User: The target is the copper chaperone PCu(A)C from Pseudomonas.

Target sequence: MRILLSLVAALLLTPYAMAHEYEMGQLHIDHPWSRATPPGVPTGAVYFVVHNHGKQADRLLSADSPVAASAELHTTINKDGMMGMRHMEQGAEIVSGAELRLEPQGNHLMLVGLKQPLVAGQRFPLTLHFEKAGNIEVQVAVQDDAPDAHEHHHQH

Starting minibinder: DDDFEELIELLREAARYADEIDRRNYEALVRSLRDPRGLRRFLRWFRANRMQFMYGLRRIMREAGLDAERFARRFMRVMRRLLREQ

The two are predicted to dock like this:
């Protein structure tokens, strides 16, 4: 009886911690999240932070998810007072001790050709391909349409 | 209204040049916009996500060999009018 109760308590706590932080060797990936999309919107965006605590530089080369046809790294640019986006075809480097921030109005991972709407409260898998660290699957939490919900960095 | 009908026509135009996945999405969007709740949801979402949506439209037009910036300007003119009406 007590052993079963302890296992249930541990099980209930573990998914919450794993859902918000991911580690692969020297990299720490915080808070992968996305905004909900209305029906039929063909694009989504994923935001997260990658911390490189190691001594080697790494590079986020690409990503994919079963929820979309493809995923593209994008940077936000300001051209003549107009905000725009540019595909980072070479990926994004993360030097030792630095971080890569994907955030609203900044760099982000664009999901292209969404196969279904992104629904608030759901999660979906995303595989990140790092040059040195290799591949890691994270779960992306779909949030309500609240642009500032993840400006907080409460885990480092 | 005329702005709503123009939005629908522009989305259908984009759908004609899109691959199957994006075409299915734009067609579903058109269906959802016929409900006023769907239109309000889309307009609210578009205010916060316009750059991401417009990148997708430009990409479709460029891949089809069309003038993506001219299409984007046509689309944004309609959207600005619809967003003011809210």

The structures and effects on binding discussed here all come from computation, not from experiment.

What does Y26W, in the binder's helix 2, do?

Advisor: It scores about level with the starting design, which is kept. Tyrosine and tryptophan both rest against the target's P42, and the binder's W45 picks up target T37. Either aromatic ring seems an adequate partner for the proline.

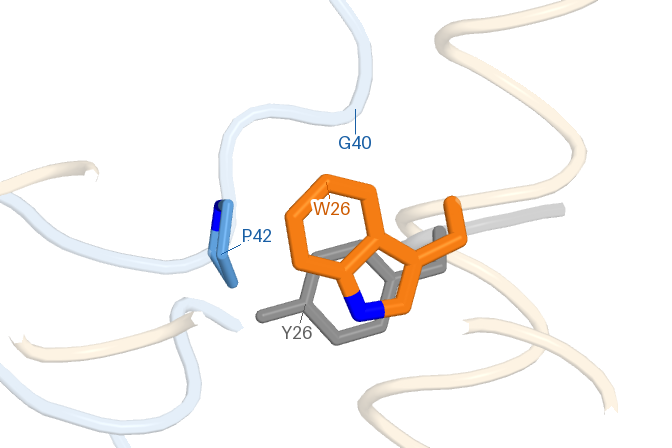
Y26W near target G40 and P42, with the old side chain gray, the new one orange and target residues blue. In every panel, a dashed line is a polar contact in that particular model; only those that persist from model to model count as bonds in the text.

User: What about N25I, next door?

Advisor: This variant is predicted to bind far worse. N25 touches the target's G40 and P42 and hydrogen-bonds to the backbone of its L114. Isoleucine's branched, nonpolar side chain cannot make that bond and may fit poorly, though the variant's placement is too uncertain to tell.

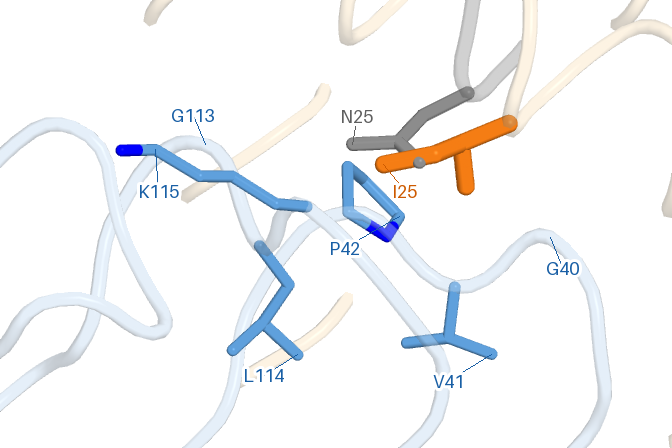
N25I beside target G40, P42 and L114.

User: And R24W, in the same helix?

Advisor: The score hardly moves, so R24 stays. Neither side chain keeps a consistent hold on the target. The binder's W45 gains a contact with target T37 and a hydrogen bond to the backbone of target A36, without evident benefit.

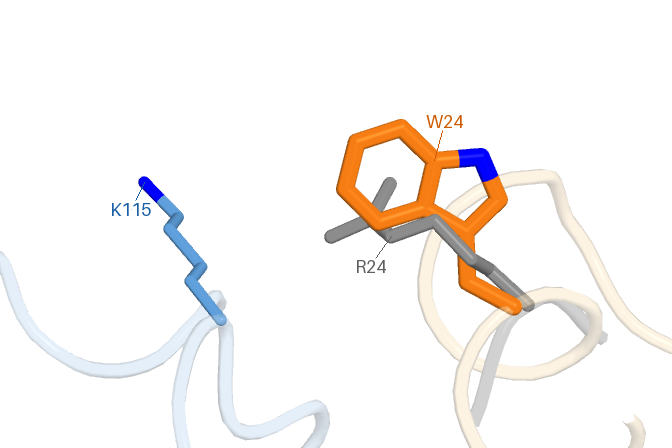
R24W with target K115.

User: How does L29R fare?

Advisor: It scores far below the starting design. L29 lies against the target's G40, where the lack of a side chain lets a nonpolar group approach the backbone. A long, charged arginine plausibly suits that spot badly, but the model cannot place this variant reliably.

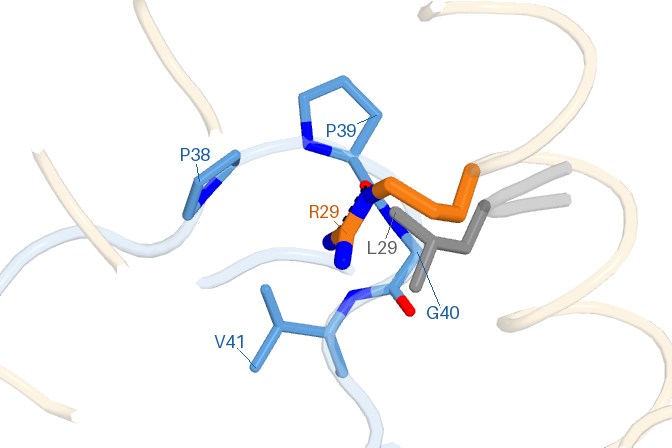
L29R beside the target loop from P38 to V41.

User: What happens with D22V, also in helix 2?

Advisor: Predicted binding is far better, and this becomes the best design so far. Both aspartate and valine only graze the target's P42 and G113, so the contacts don't explain the gain. One possibility is that removing a charge beside this nonpolar patch makes it easier to bury.

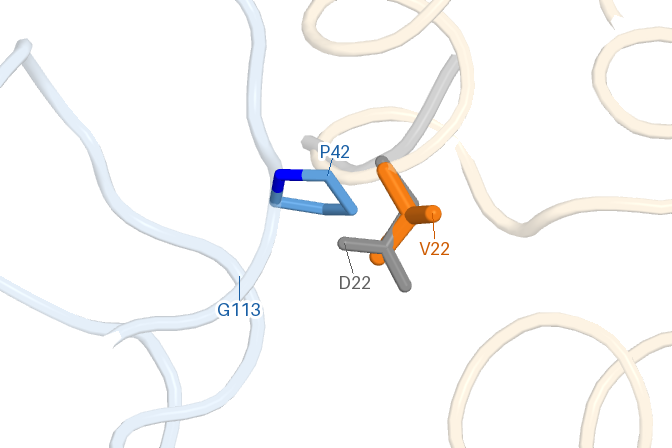
D22V near target P42 and G113.

User: Suppose L29K is combined with M51T, in helix 3?

Advisor: The pair scores far below the best design so far and is dropped. L29 covers target G40, and M51 lies along the target strand at M83, G84 and M85; the variant has no dependable docked position. Lysine puts a charge at 29, as arginine does, while threonine has less nonpolar reach than methionine. Either could be responsible.

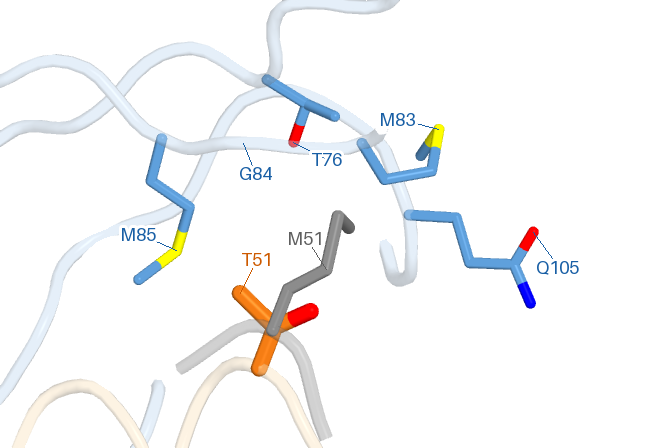
M51T beside target M83, G84 and M85.

User: What about F42W with R59H, both in helix 3?

Advisor: Together they are predicted to bind far worse. The binder's F42 meets the target's V41, and its R59 forms a salt bridge with target E72. Tryptophan could crowd the first site, and the shorter, mostly neutral histidine is unlikely to keep the bridge. With the new pose uncertain, neither can be singled out.

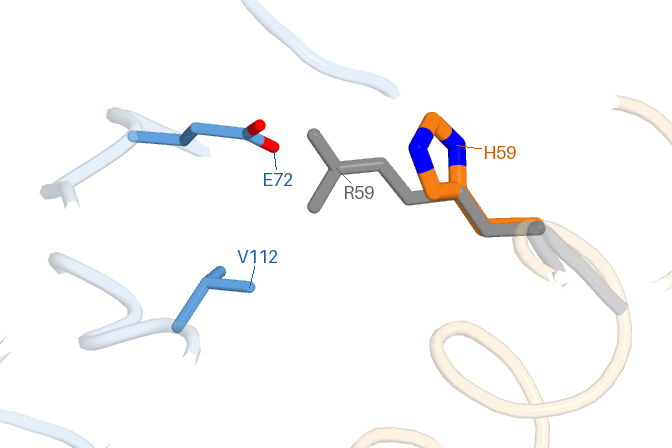
R59H near target E72 and V112, with the variant overlaid on the earlier design's pose.

User: And F42L alone?

Advisor: It scores about the same as the best design so far, which keeps F42. Leucine only brushes the target's P38 and V41, and the binder's S32 loses its contact with target P39. An aromatic ring therefore appears dispensable at binder position 42.

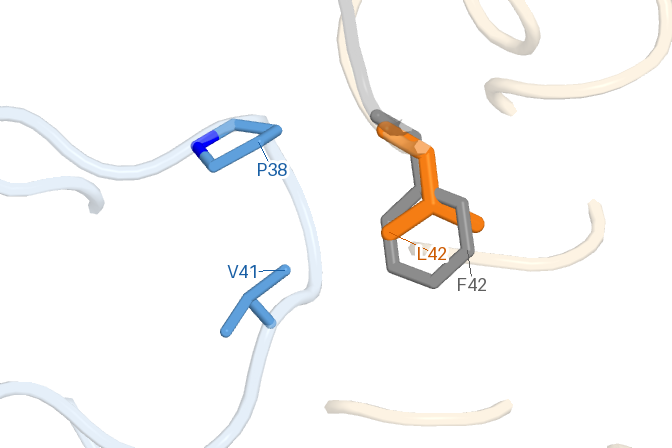
F42L near target P38 and V41.

User: How do F53I and Y55H do together, further along helix 3?

Advisor: The variant falls far below the best design so far. F53 sits against target P42, while Y55 spans target H74, M85 and M110. Both replacements are smaller, and histidine is more polar, so lost nonpolar coverage is a reasonable guess. No trustworthy pose emerges, and the two effects cannot be separated.

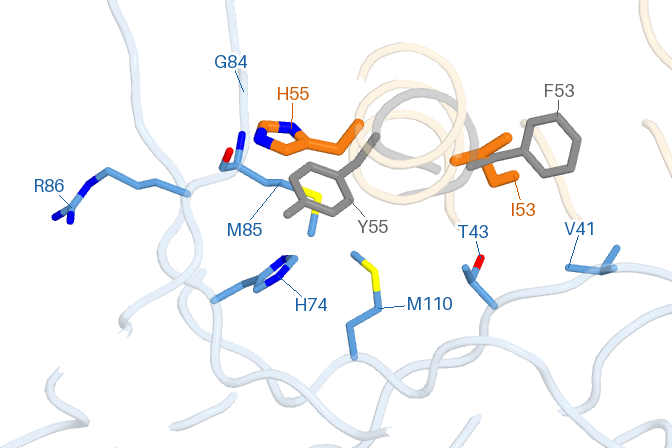
Y55H and F53I near target V41, H74, M85 and M110, with the variant overlaid on the earlier design's pose.

User: What comes of R41Y with A48L, in that same helix?

Advisor: This pair is predicted to bind better and joins D22V in the best design so far. The binder's R41 hydrogen-bonds to the backbone of target T37, touches P38 and forms a salt bridge with D145. Tyrosine gives up the bridge, keeps a hydrogen bond to that backbone and lies across T37, P38 and P39.

At binder position 48, alanine only skims the target's R35, Q105 and P147, whereas leucine settles against R35. The binder's W45 also gains a hydrogen bond to the backbone of target A36. Fuller packing probably helps, but neither substitution can take the credit alone.

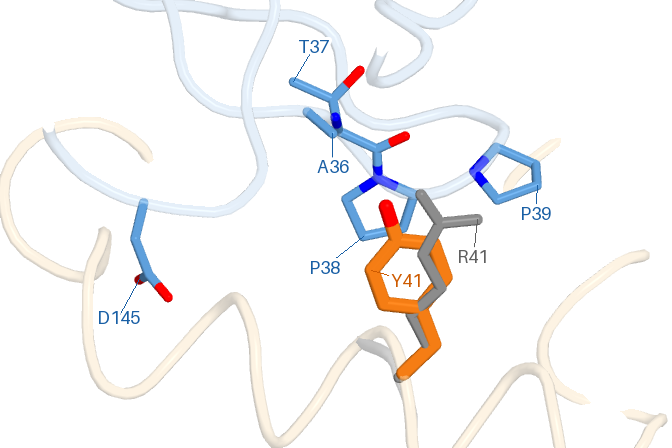
R41Y beside target T37, P38, P39 and D145.

User: What about F42M with Q52P, again in helix 3?

Advisor: Predicted binding is worse, so neither is kept. Methionine makes only glancing contact with target P38 and V41, much as leucine does. Q52 hydrogen-bonds to the side chain and backbone of target T43 and touches T43, G44, M85 and M110; proline retains only the two methionines. Proline can also distort a helix, making it the likelier cause, though the pairing leaves that open.

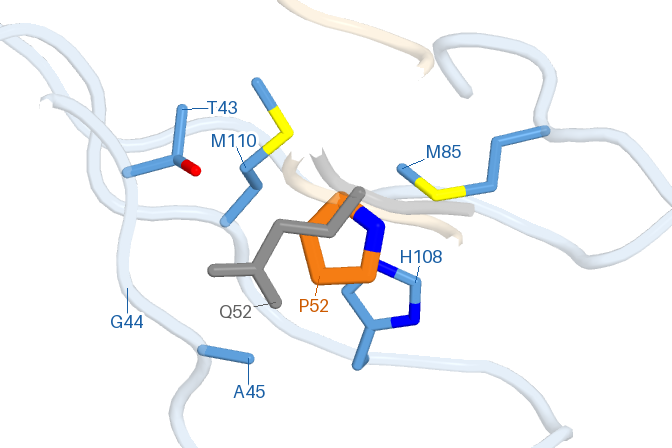
Q52P near target T43, G44, M85 and M110.

User: And Q52L by itself?

Advisor: There is no appreciable change in score, and Q52 stays. Leucine loses both hydrogen bonds and the contact with target M85 but still meets T43, G44 and M110. Those bonds seem replaceable, perhaps by nonpolar packing from a side chain that suits a helix.

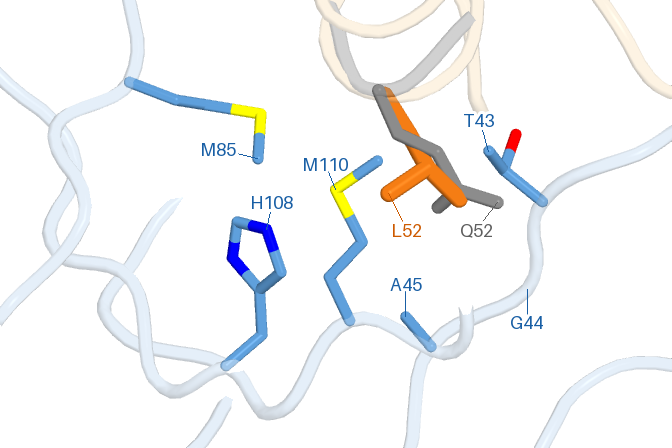
Q52L near target T43, G44, M85 and M110.

User: Back in helix 2, what does N25H do?

Advisor: It scores far below the best design so far. Histidine keeps the hydrogen bond to the backbone of target L114 and the contact with P42, exchanging V41 for G40 and L114. Elsewhere, the binder's I21 loses target G113 and its F53 loses target P42, although its Y55 gains a hydrogen bond to target E72. Taken with N25I, this suggests that asparagine's compact shape matters and the bond alone is not enough.

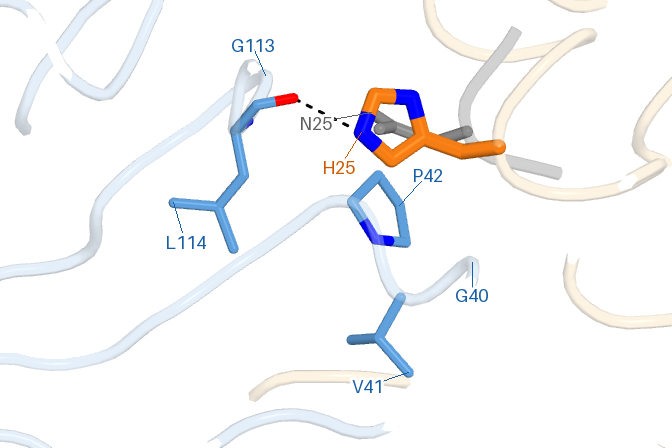
N25H among target G40, V41, P42 and L114.

User: How about Y26M together with L48I?

Advisor: They are predicted to bind far worse, and both are discarded. Methionine still reaches target P42, but isoleucine scarcely meets target R35. The binder's V22 and N25 lose P42, N25 picks up target G40, and binder I21 shifts from target G113 to K115. Q52 also gains a backbone hydrogen bond to target T43. Helix 2 seems to slip, whether from losing the ring at 26 or from the altered branching at 48.

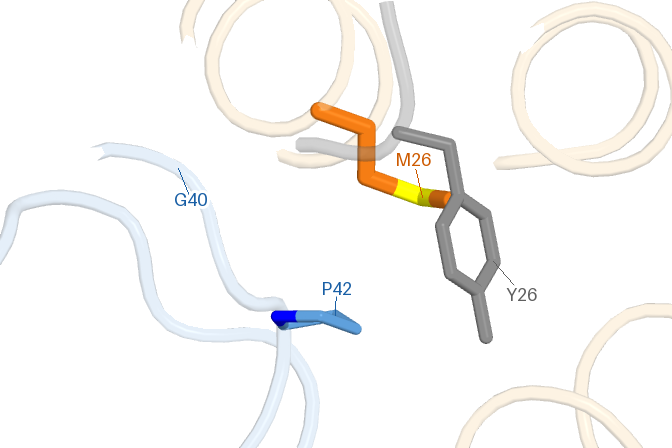
Y26M near target G40 and P42.

User: What does G56L do in helix 3?

Advisor: It scores above the best design so far and is carried forward. Glycine has no lasting contact with the target, whereas leucine reaches its P42, T43 and V112, apparently filling a gap. Leucine also generally favors a helix more than glycine does. The binder's Q52 gains packing and a hydrogen bond with target H108, while the bonds from Q52 and W45 to the backbones of target T43 and A36, respectively, disappear.

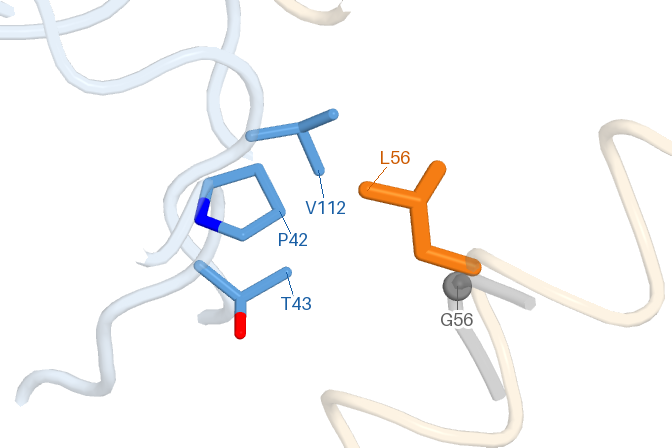
G56L with target P42, T43 and V112.

User: Which design is best overall, and what does this target want from a binder?

Advisor: The best carries D22V, R41Y, A48L and G56L. It is predicted to bind far better than the start, with a confidently modelled interface.

Final sequence: DDDFEELIELLREAARYADEIVRRNYEALVRSLRDPRGLRYFLRWFRLNRMQFMYLLRRIMREAGLDAERFARRFMRVMRRLLREQ

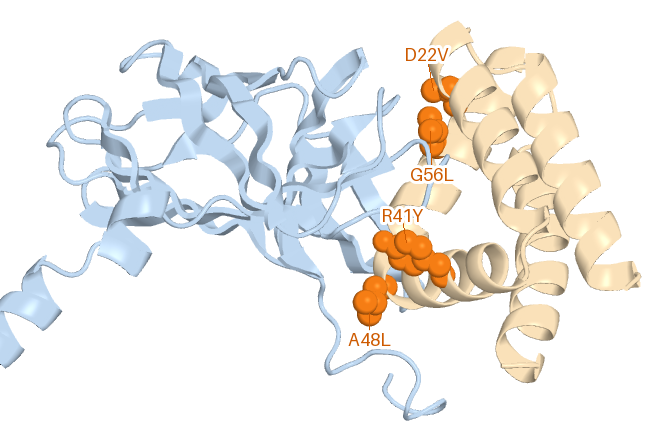
The whole final complex, with the target pale blue, the binder pale orange and side chains that differ from the start shown as orange spheres.

The predictions favor close, largely nonpolar coverage of the target loop from T37 to P42. On the binder, that means valine rather than aspartate at 22, leucine at 29 and at 56, and an aromatic ring at 26, with W45 and F53 also lining the loop. Y41 and L48 are favored as a pair. Binder position 25 prefers asparagine, bonded to the backbone of target L114.

Along the target's strands, the favored design keeps M51 and Y55 against the methionine-rich surface and R59 paired with target E72, though these binder residues are only ever changed in pairs. The binder tolerates tryptophan at 24 or 26 and leucine at 42 or 52, without predicted gain.

The predictions argue against isoleucine or histidine at binder position 25 and arginine at 29. They also disfavor the combinations L29K with M51T, F42W with R59H, F53I with Y55H, F42M with Q52P, and Y26M with L48I.